User: The target is a transposase IS4-like domain-containing protein from Eubacteriales.

Target sequence: MTWYKEYYAGESIAGKKERIKWKILHHAGQIEIYVIAVSSSPGNLLDIIPSWELMQKYYPKSELLIVGVDKGYENAMELAGMIVMDVYQKTGDFKVREYFLEKHREQLRKGHKWKSCS

Starting minibinder sequence: SLESLAKRLAKFAISPIGSFMLNVLYFGTADIENYSKEDKKLAKKLEPEVKKIAKKAKKEGMTLSEVLKEFEEVLAEQ

The two are predicted to dock like this:
Amino acid sequence: MTWYKEYYAGESIAGKKERIKWKILHHAGQIEIYVIAVSSSPGNLLDIIPSWELMQKYYPKSELLIVGVDKGYENAMELAGMIVMDVYQKTGDFKVREYFLEKHREQLRKGHKWKSCS
Amino acid sequence: SLESLAKRLAKFAISPIGSFMLNVLYFGTADIENYSKEDKKLAKKLEPEVKKIAKKAKKEGMTLSEVLKEFEEVLAEQ
């Protein structure tokens, strides 16, 4: 599971988003937390995944790119729609997967340069 | 409202059939090979009407809201 550096967070949790991410990465339970992911599988443009499903050992996480997080399913639905709209406004299409994969690769190239200096 | 459009779009983006419809809208086709048997059947059933709406949207310069309304009507008939 990979986190997009500039992942979106719902307004209700914006001040806590790094704490929420830390809890997901460390398998700490969180009530009503959902992630929004770009799946590698053809099908959905985005997936909304309950954080407690990500804690299951057999859940296929290796190819997930997390682009958003929110509290509450209805909030996560709205955030997912806002993410797709943001991609559409910036690119003129619904190539959500390609958009985030390209942005993620760009961020990795920049991070690789900076990591070589640390 | 913007909130209403975002939720409407999300309902399409997070389902196999909705994503199929959005892909046909923009690309004229969609890869459904990995869909369930039931989703493949429904996608094939809806494809002619979804393509008709996509062509109409391109010709008439329809807004996203107008296209989603047409798609919502197609799904309501199922």

All structures and effects on binding here are computed, not measured.

What happens when the binder takes I to W at position 14 and S to T at position 19?

Advisor: The calculation strongly disfavors the pair, so the start remains the working design. Binder I14 lies against target I48 and M77, while binder S19 hydrogen-bonds to the target backbone at G43 and L45. The mutant cannot be placed reliably. Crowding is plausible, but either mutation could be responsible.

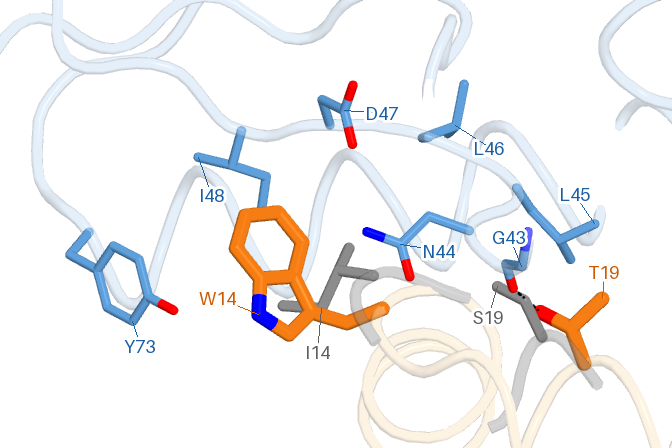
I to W at position 14 and S to T at position 19, with old side chains gray, new ones orange, and target residues, including G43, L45 and I48, blue. Throughout, dashed lines are the polar contacts of just the one model drawn; a bond that most other predictions lack is treated as absent in the text.

User: What about A to Q at position 13 with P to N at position 16?

Advisor: Binding is predicted to weaken greatly, and no dependable pose emerges. Binder A13 makes backbone hydrogen bonds with target L45 and L46, whereas binder P16 only grazes target N44. Backbones this close may leave no room for glutamine.

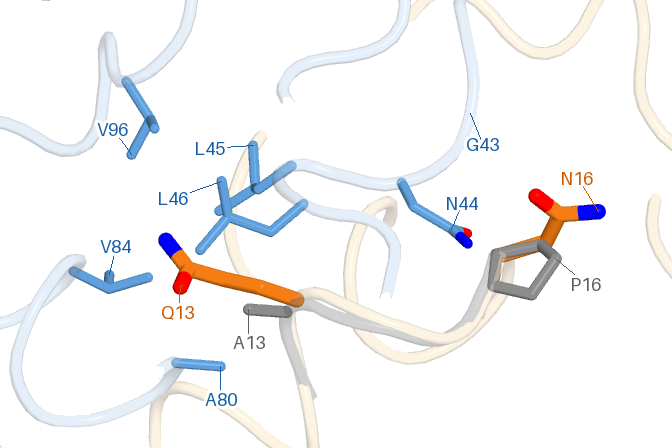
A to Q at position 13 and P to N at position 16, overlaid on the earlier pose near target N44, L45 and L46.

User: And E to Y at position 3 with I to L at position 14?

Advisor: This design is disfavored by the calculation. Tyrosine gains contacts with target E78 and M82, and leucine still meets target I48 and M77. However, binder A10 and K11 lose target M77, and A10 also loses target A80, suggesting that the first helix sits less snugly.

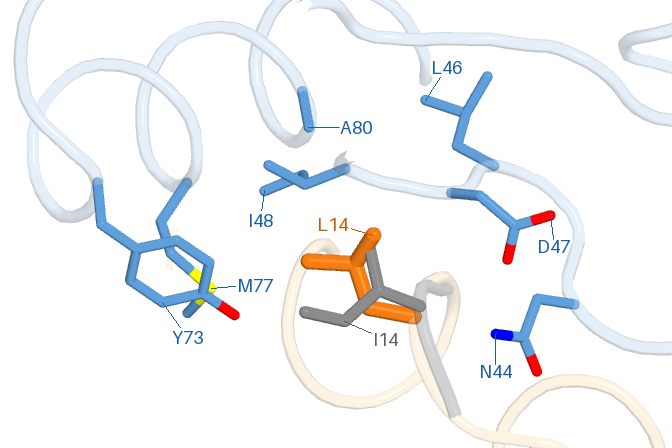
I to L at position 14, near target L46, I48 and M77.

User: How does Y to A at position 26 fare?

Advisor: It is predicted to strengthen binding greatly, and this becomes the working design. Tyrosine rests on target G92 and D93, while alanine keeps only D93. The ring may fit poorly against this loop, though the contacts alone don't explain so large a gain.

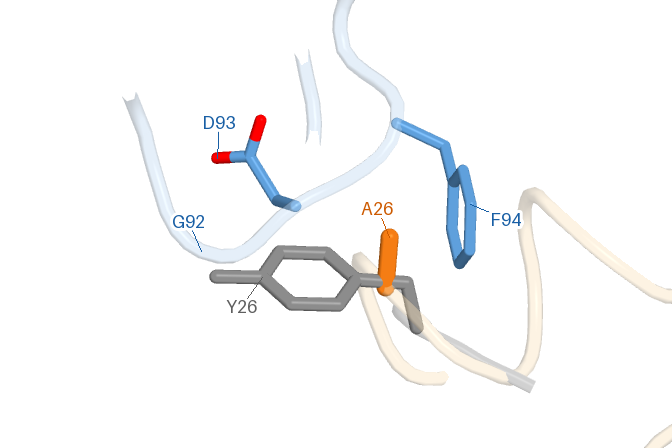
Y to A at position 26, beside target G92, D93 and F94.

User: What about A to V at position 10 with P to Q at position 16?

Advisor: The pair is heavily disfavored by the calculation. Valine keeps alanine's contacts with target M77 and A80 and adds G81. Glutamine gains a backbone hydrogen bond to target N44, but binder N34 loses target P42. Despite the added contacts, a branched side chain may be too bulky against the target helix.

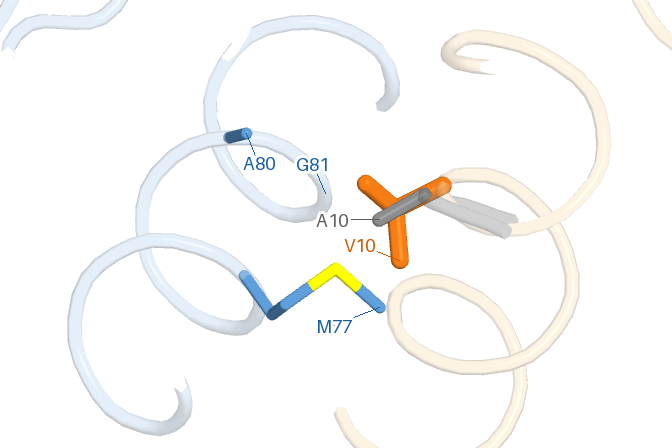
A to V at position 10, facing target M77, A80 and G81.

User: And L to M at position 2 with A to W at position 13?

Advisor: Predicted binding weakens sharply. Binder L2 normally touches target M82 and M85, but the mutant has no trustworthy pose to compare. Like glutamine, tryptophan at position 13 may obstruct the backbone pairing with target L45 and L46.

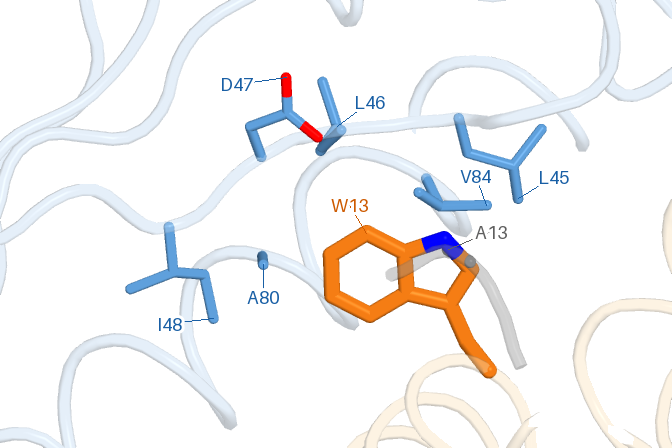
A to W at position 13, among target L45, L46, A80 and V84.

User: What comes of A to Y at position 6 with P to N at position 16?

Advisor: The calculation favors them, and both enter the working design. Alanine reaches only target G81 and M82, while tyrosine also covers E78 and M85, plausibly because glycine leaves room for a ring. Asparagine hydrogen-bonds to target N44. Binder L64 gains target M85 as binder L2 loses its contacts. Either mutation could supply the benefit.

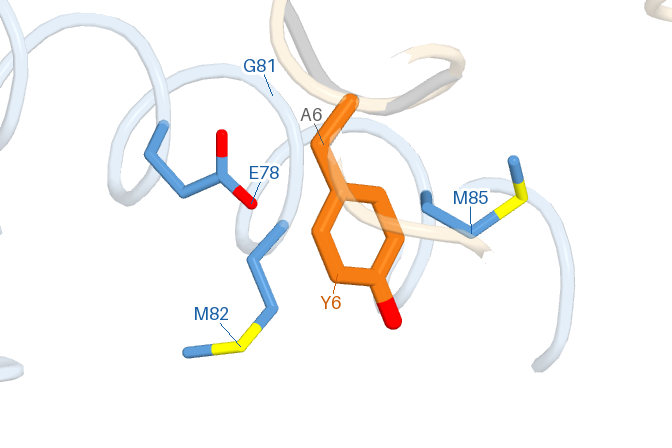
A to Y at position 6, with target E78, G81, M82 and M85.

User: How about Y to I at position 6 with S to L at position 19?

Advisor: They are predicted to weaken binding severely, leaving the binder's placement uncertain. The design gives up both the ring on the target helix and the small hydroxyl that bonds to the backbone of target L45. Both losses could matter.

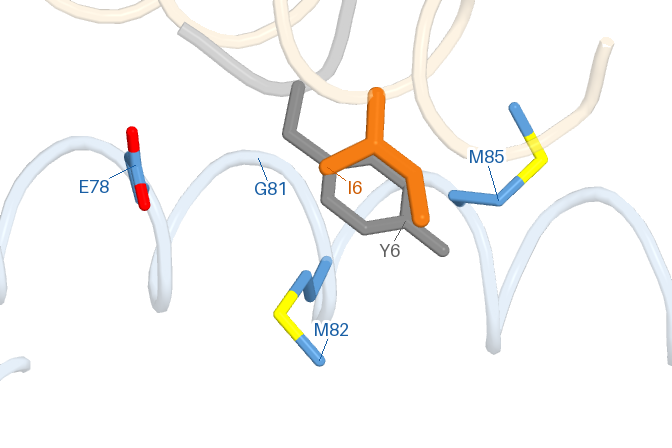
Y to I at position 6, near target E78, G81, M82 and M85.

User: And E to K at position 3 with F to S at position 27?

Advisor: This pair is predicted to strengthen binding and joins the working design. Lysine still lies against target E78, presumably without the repulsion between neighboring glutamates. Phenylalanine leans on target K95, whereas serine merely brushes target D93 and K95. The two contributions cannot be separated.

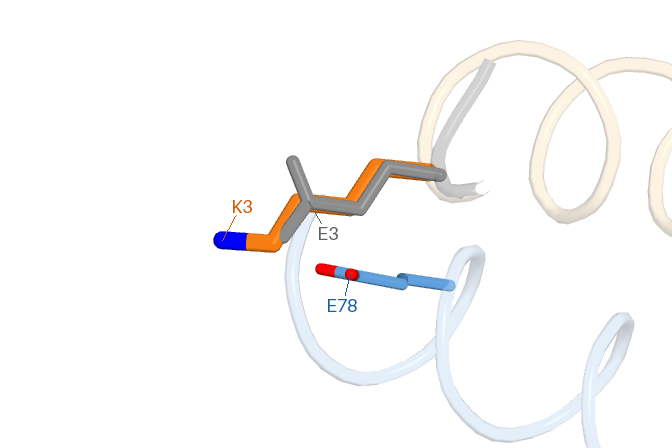
E to K at position 3, beside target E78.

User: What about A to G at position 10 with N to P at position 16?

Advisor: Predicted binding is about the same, so the working design stands. Glycine has only faint contact with target M77 and A80, where alanine nestles. Proline trades the hydrogen bond to target N44 for contact with target G43. Position 10 seems to tolerate shrinking better than growing.

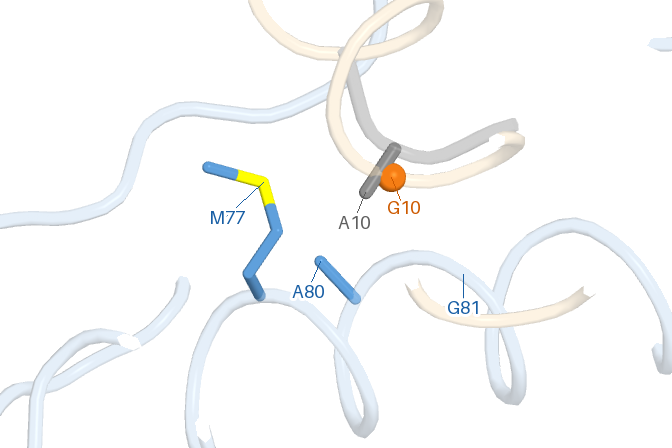
A to G at position 10, opposite target M77, A80 and G81.

User: How do I to V at position 14 and L to V at position 64 compare?

Advisor: The calculation is indifferent, and neither is kept. Binder V14 holds target N44 and I48 but loses L46 and M77. Binder V64 retains target M85 and exchanges F94 for Y88. Smaller hydrophobic side chains appear adequate here.

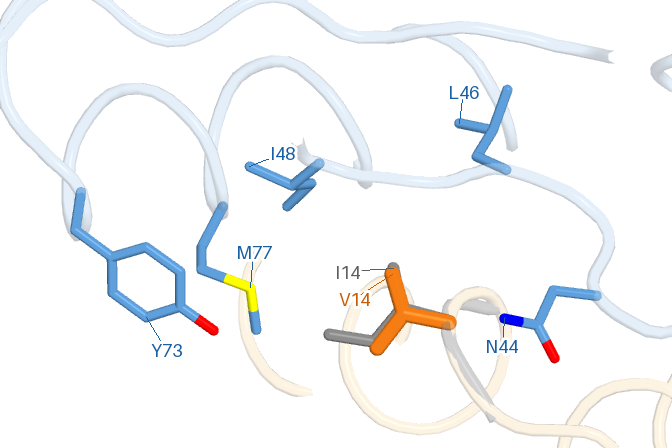
I to V at position 14, with target N44, L46, I48 and M77.

User: And N to P at position 16 with N to Q at position 23?

Advisor: Little change is predicted, so neither carries forward. Proline again loses the bond to target N44, while the longer glutamine makes fuller contact with target L45. That bond looks dispensable, hinting that binder Y6 mattered more when it arrived with N16.

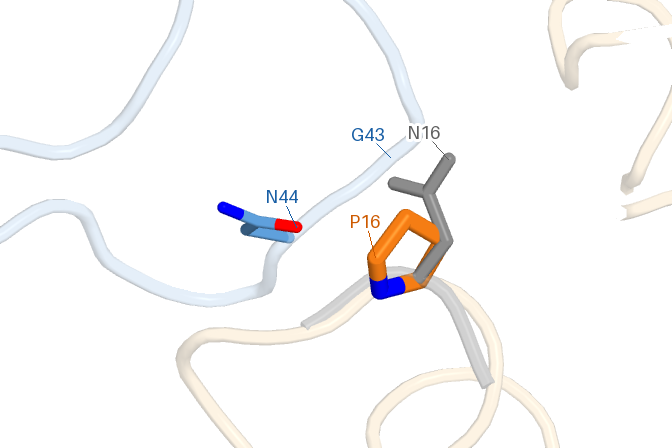
N to P at position 16, beside target G43 and N44.

User: What about L to I at position 25 with L to M at position 64?

Advisor: They are neither favored nor disfavored, and the working design stays. Isoleucine settles against target F94, which leucine only skims. Methionine adds target Y88 to M85 and F94. This extra hydrophobic contact brings no clear predicted gain.

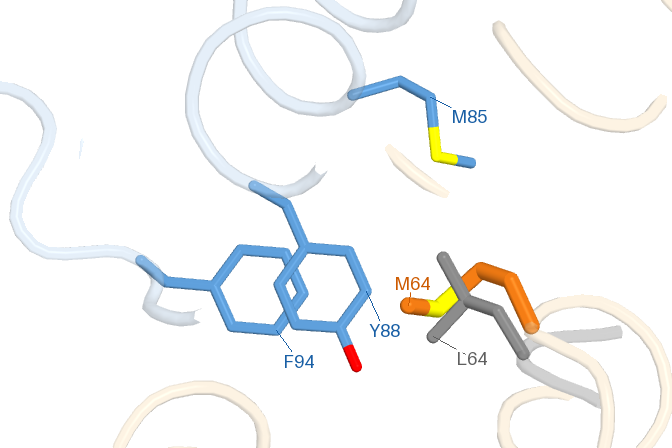
L to M at position 64, among target M85, Y88 and F94.

User: What does K to A at position 3 do alone?

Advisor: It leaves predicted binding essentially unchanged and is not adopted. Alanine still touches target E78, so the positive charge seems unnecessary. Any earlier benefit at this position probably comes from removing glutamate.

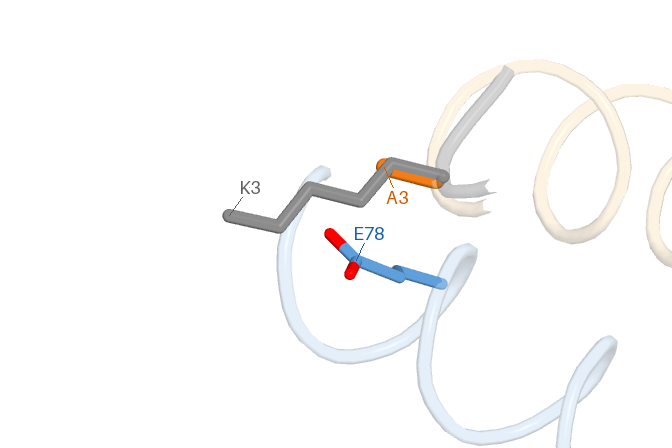
K to A at position 3, next to target E78.

User: And A to L at position 13 with S to H at position 15?

Advisor: The calculation strongly disfavors this design. Leucine reaches target V84, but the backbone bonds to target L45 and L46 vanish, and binder L5, I14 and S19 also lose contacts. Histidine, like serine, hardly meets target N44. That points to bulk at position 13 prying the backbones apart.

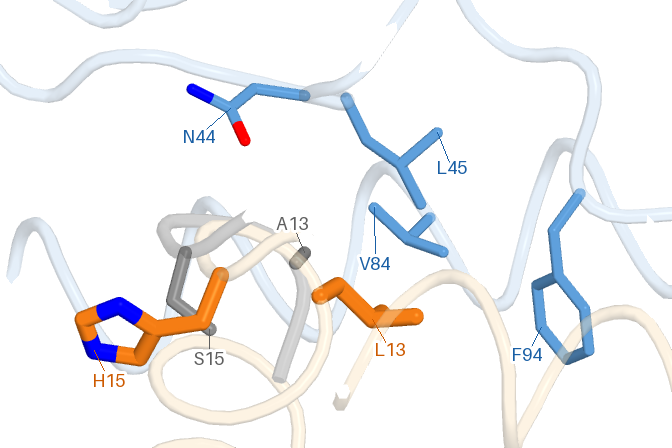
A to L at position 13 and S to H at position 15, near target N44, L45 and V84.

User: How does Y to W at position 6 fare?

Advisor: Predicted binding holds level, and tyrosine stays. Tryptophan covers target E78, G81 and M82 but not M85. Either aromatic side chain appears to suit this surface.

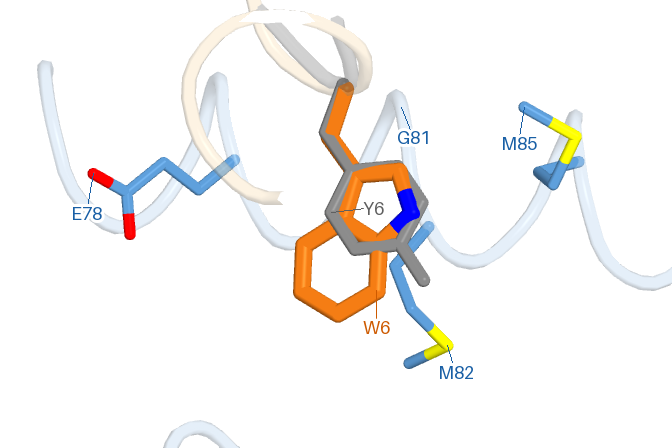
Y to W at position 6, with target E78, G81, M82 and M85.

User: What about K to N at position 3 with S to T at position 15?

Advisor: The pair is neutral in the calculation and is not kept. Asparagine adds a hydrogen bond to target E78, perhaps worth little where water competes for it. Threonine, like serine, scarcely reaches target N44.

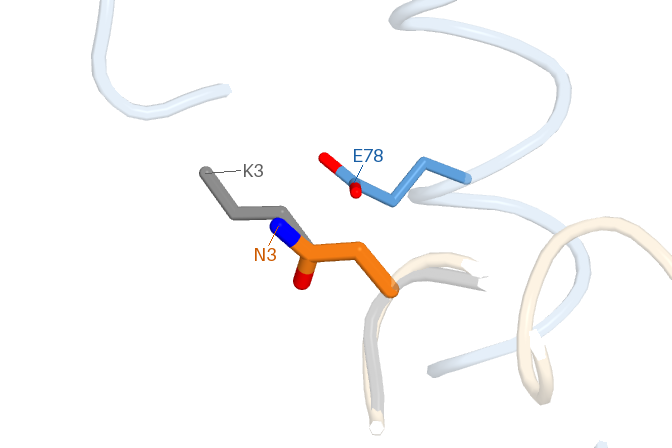
K to N at position 3, facing target E78.

User: And K to Q at position 3 with L to F at position 64?

Advisor: No appreciable change in binding is predicted, so the working design remains. Glutamine keeps contact with target E78, and phenylalanine meets target M85 and F94 as leucine does. Binder L9 gains target G81 while binder L5 loses target M85, possibly an even trade.

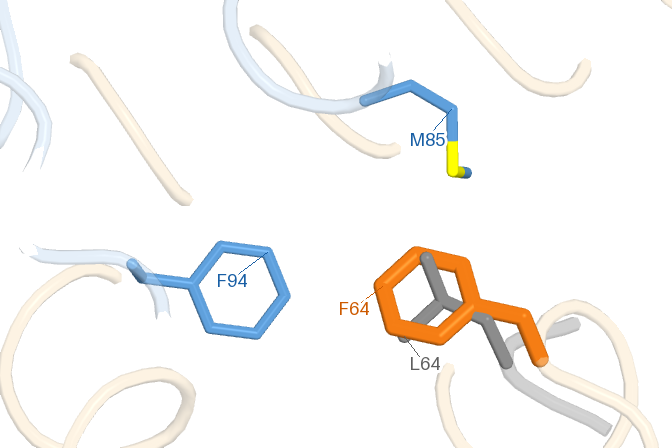
L to F at position 64, beside target M85 and F94.

User: Which design is best overall, and what does this target want from a binder?

Advisor: The working design is best, and is predicted to bind far more strongly than the start. It carries E to K at position 3, A to Y at position 6, P to N at position 16, Y to A at position 26 and F to S at position 27.

Final sequence: SLKSLYKRLAKFAISNIGSFMLNVLASGTADIENYSKEDKKLAKKLEPEVKKIAKKAKKEGMTLSEVLKEFEEVLAEQ

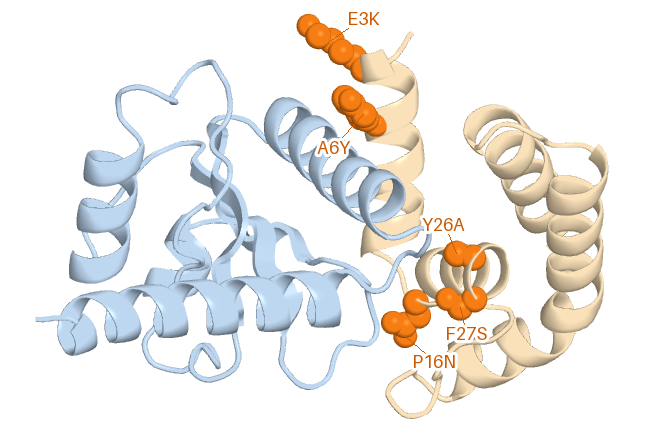
The final complex, with the target pale blue, the binder pale orange and side chains that differ from the start as orange spheres.

The predictions favor a first helix that lies close against the target. An aromatic residue at binder position 6 covers the surface around target G81, binder L5 and L9 meet target M85, and binder K7 forms a salt bridge with target E74. Alanine or glycine suits position 10, and isoleucine or valine suits position 14. Binder A13 and S19 hydrogen-bond to the target backbone around L45.

Near target F94, the predicted interface uses hydrophobic side chains at binder positions 22 and 64, the latter accepting several sizes, and alanine is much preferred to tyrosine at position 26. Position 3 accepts lysine, alanine, asparagine or glutamine, while glutamate beside target E78 is probably best avoided. Above all, the predictions argue against enlarging binder positions 10, 13 and 19, although each such mutation is seen only alongside another.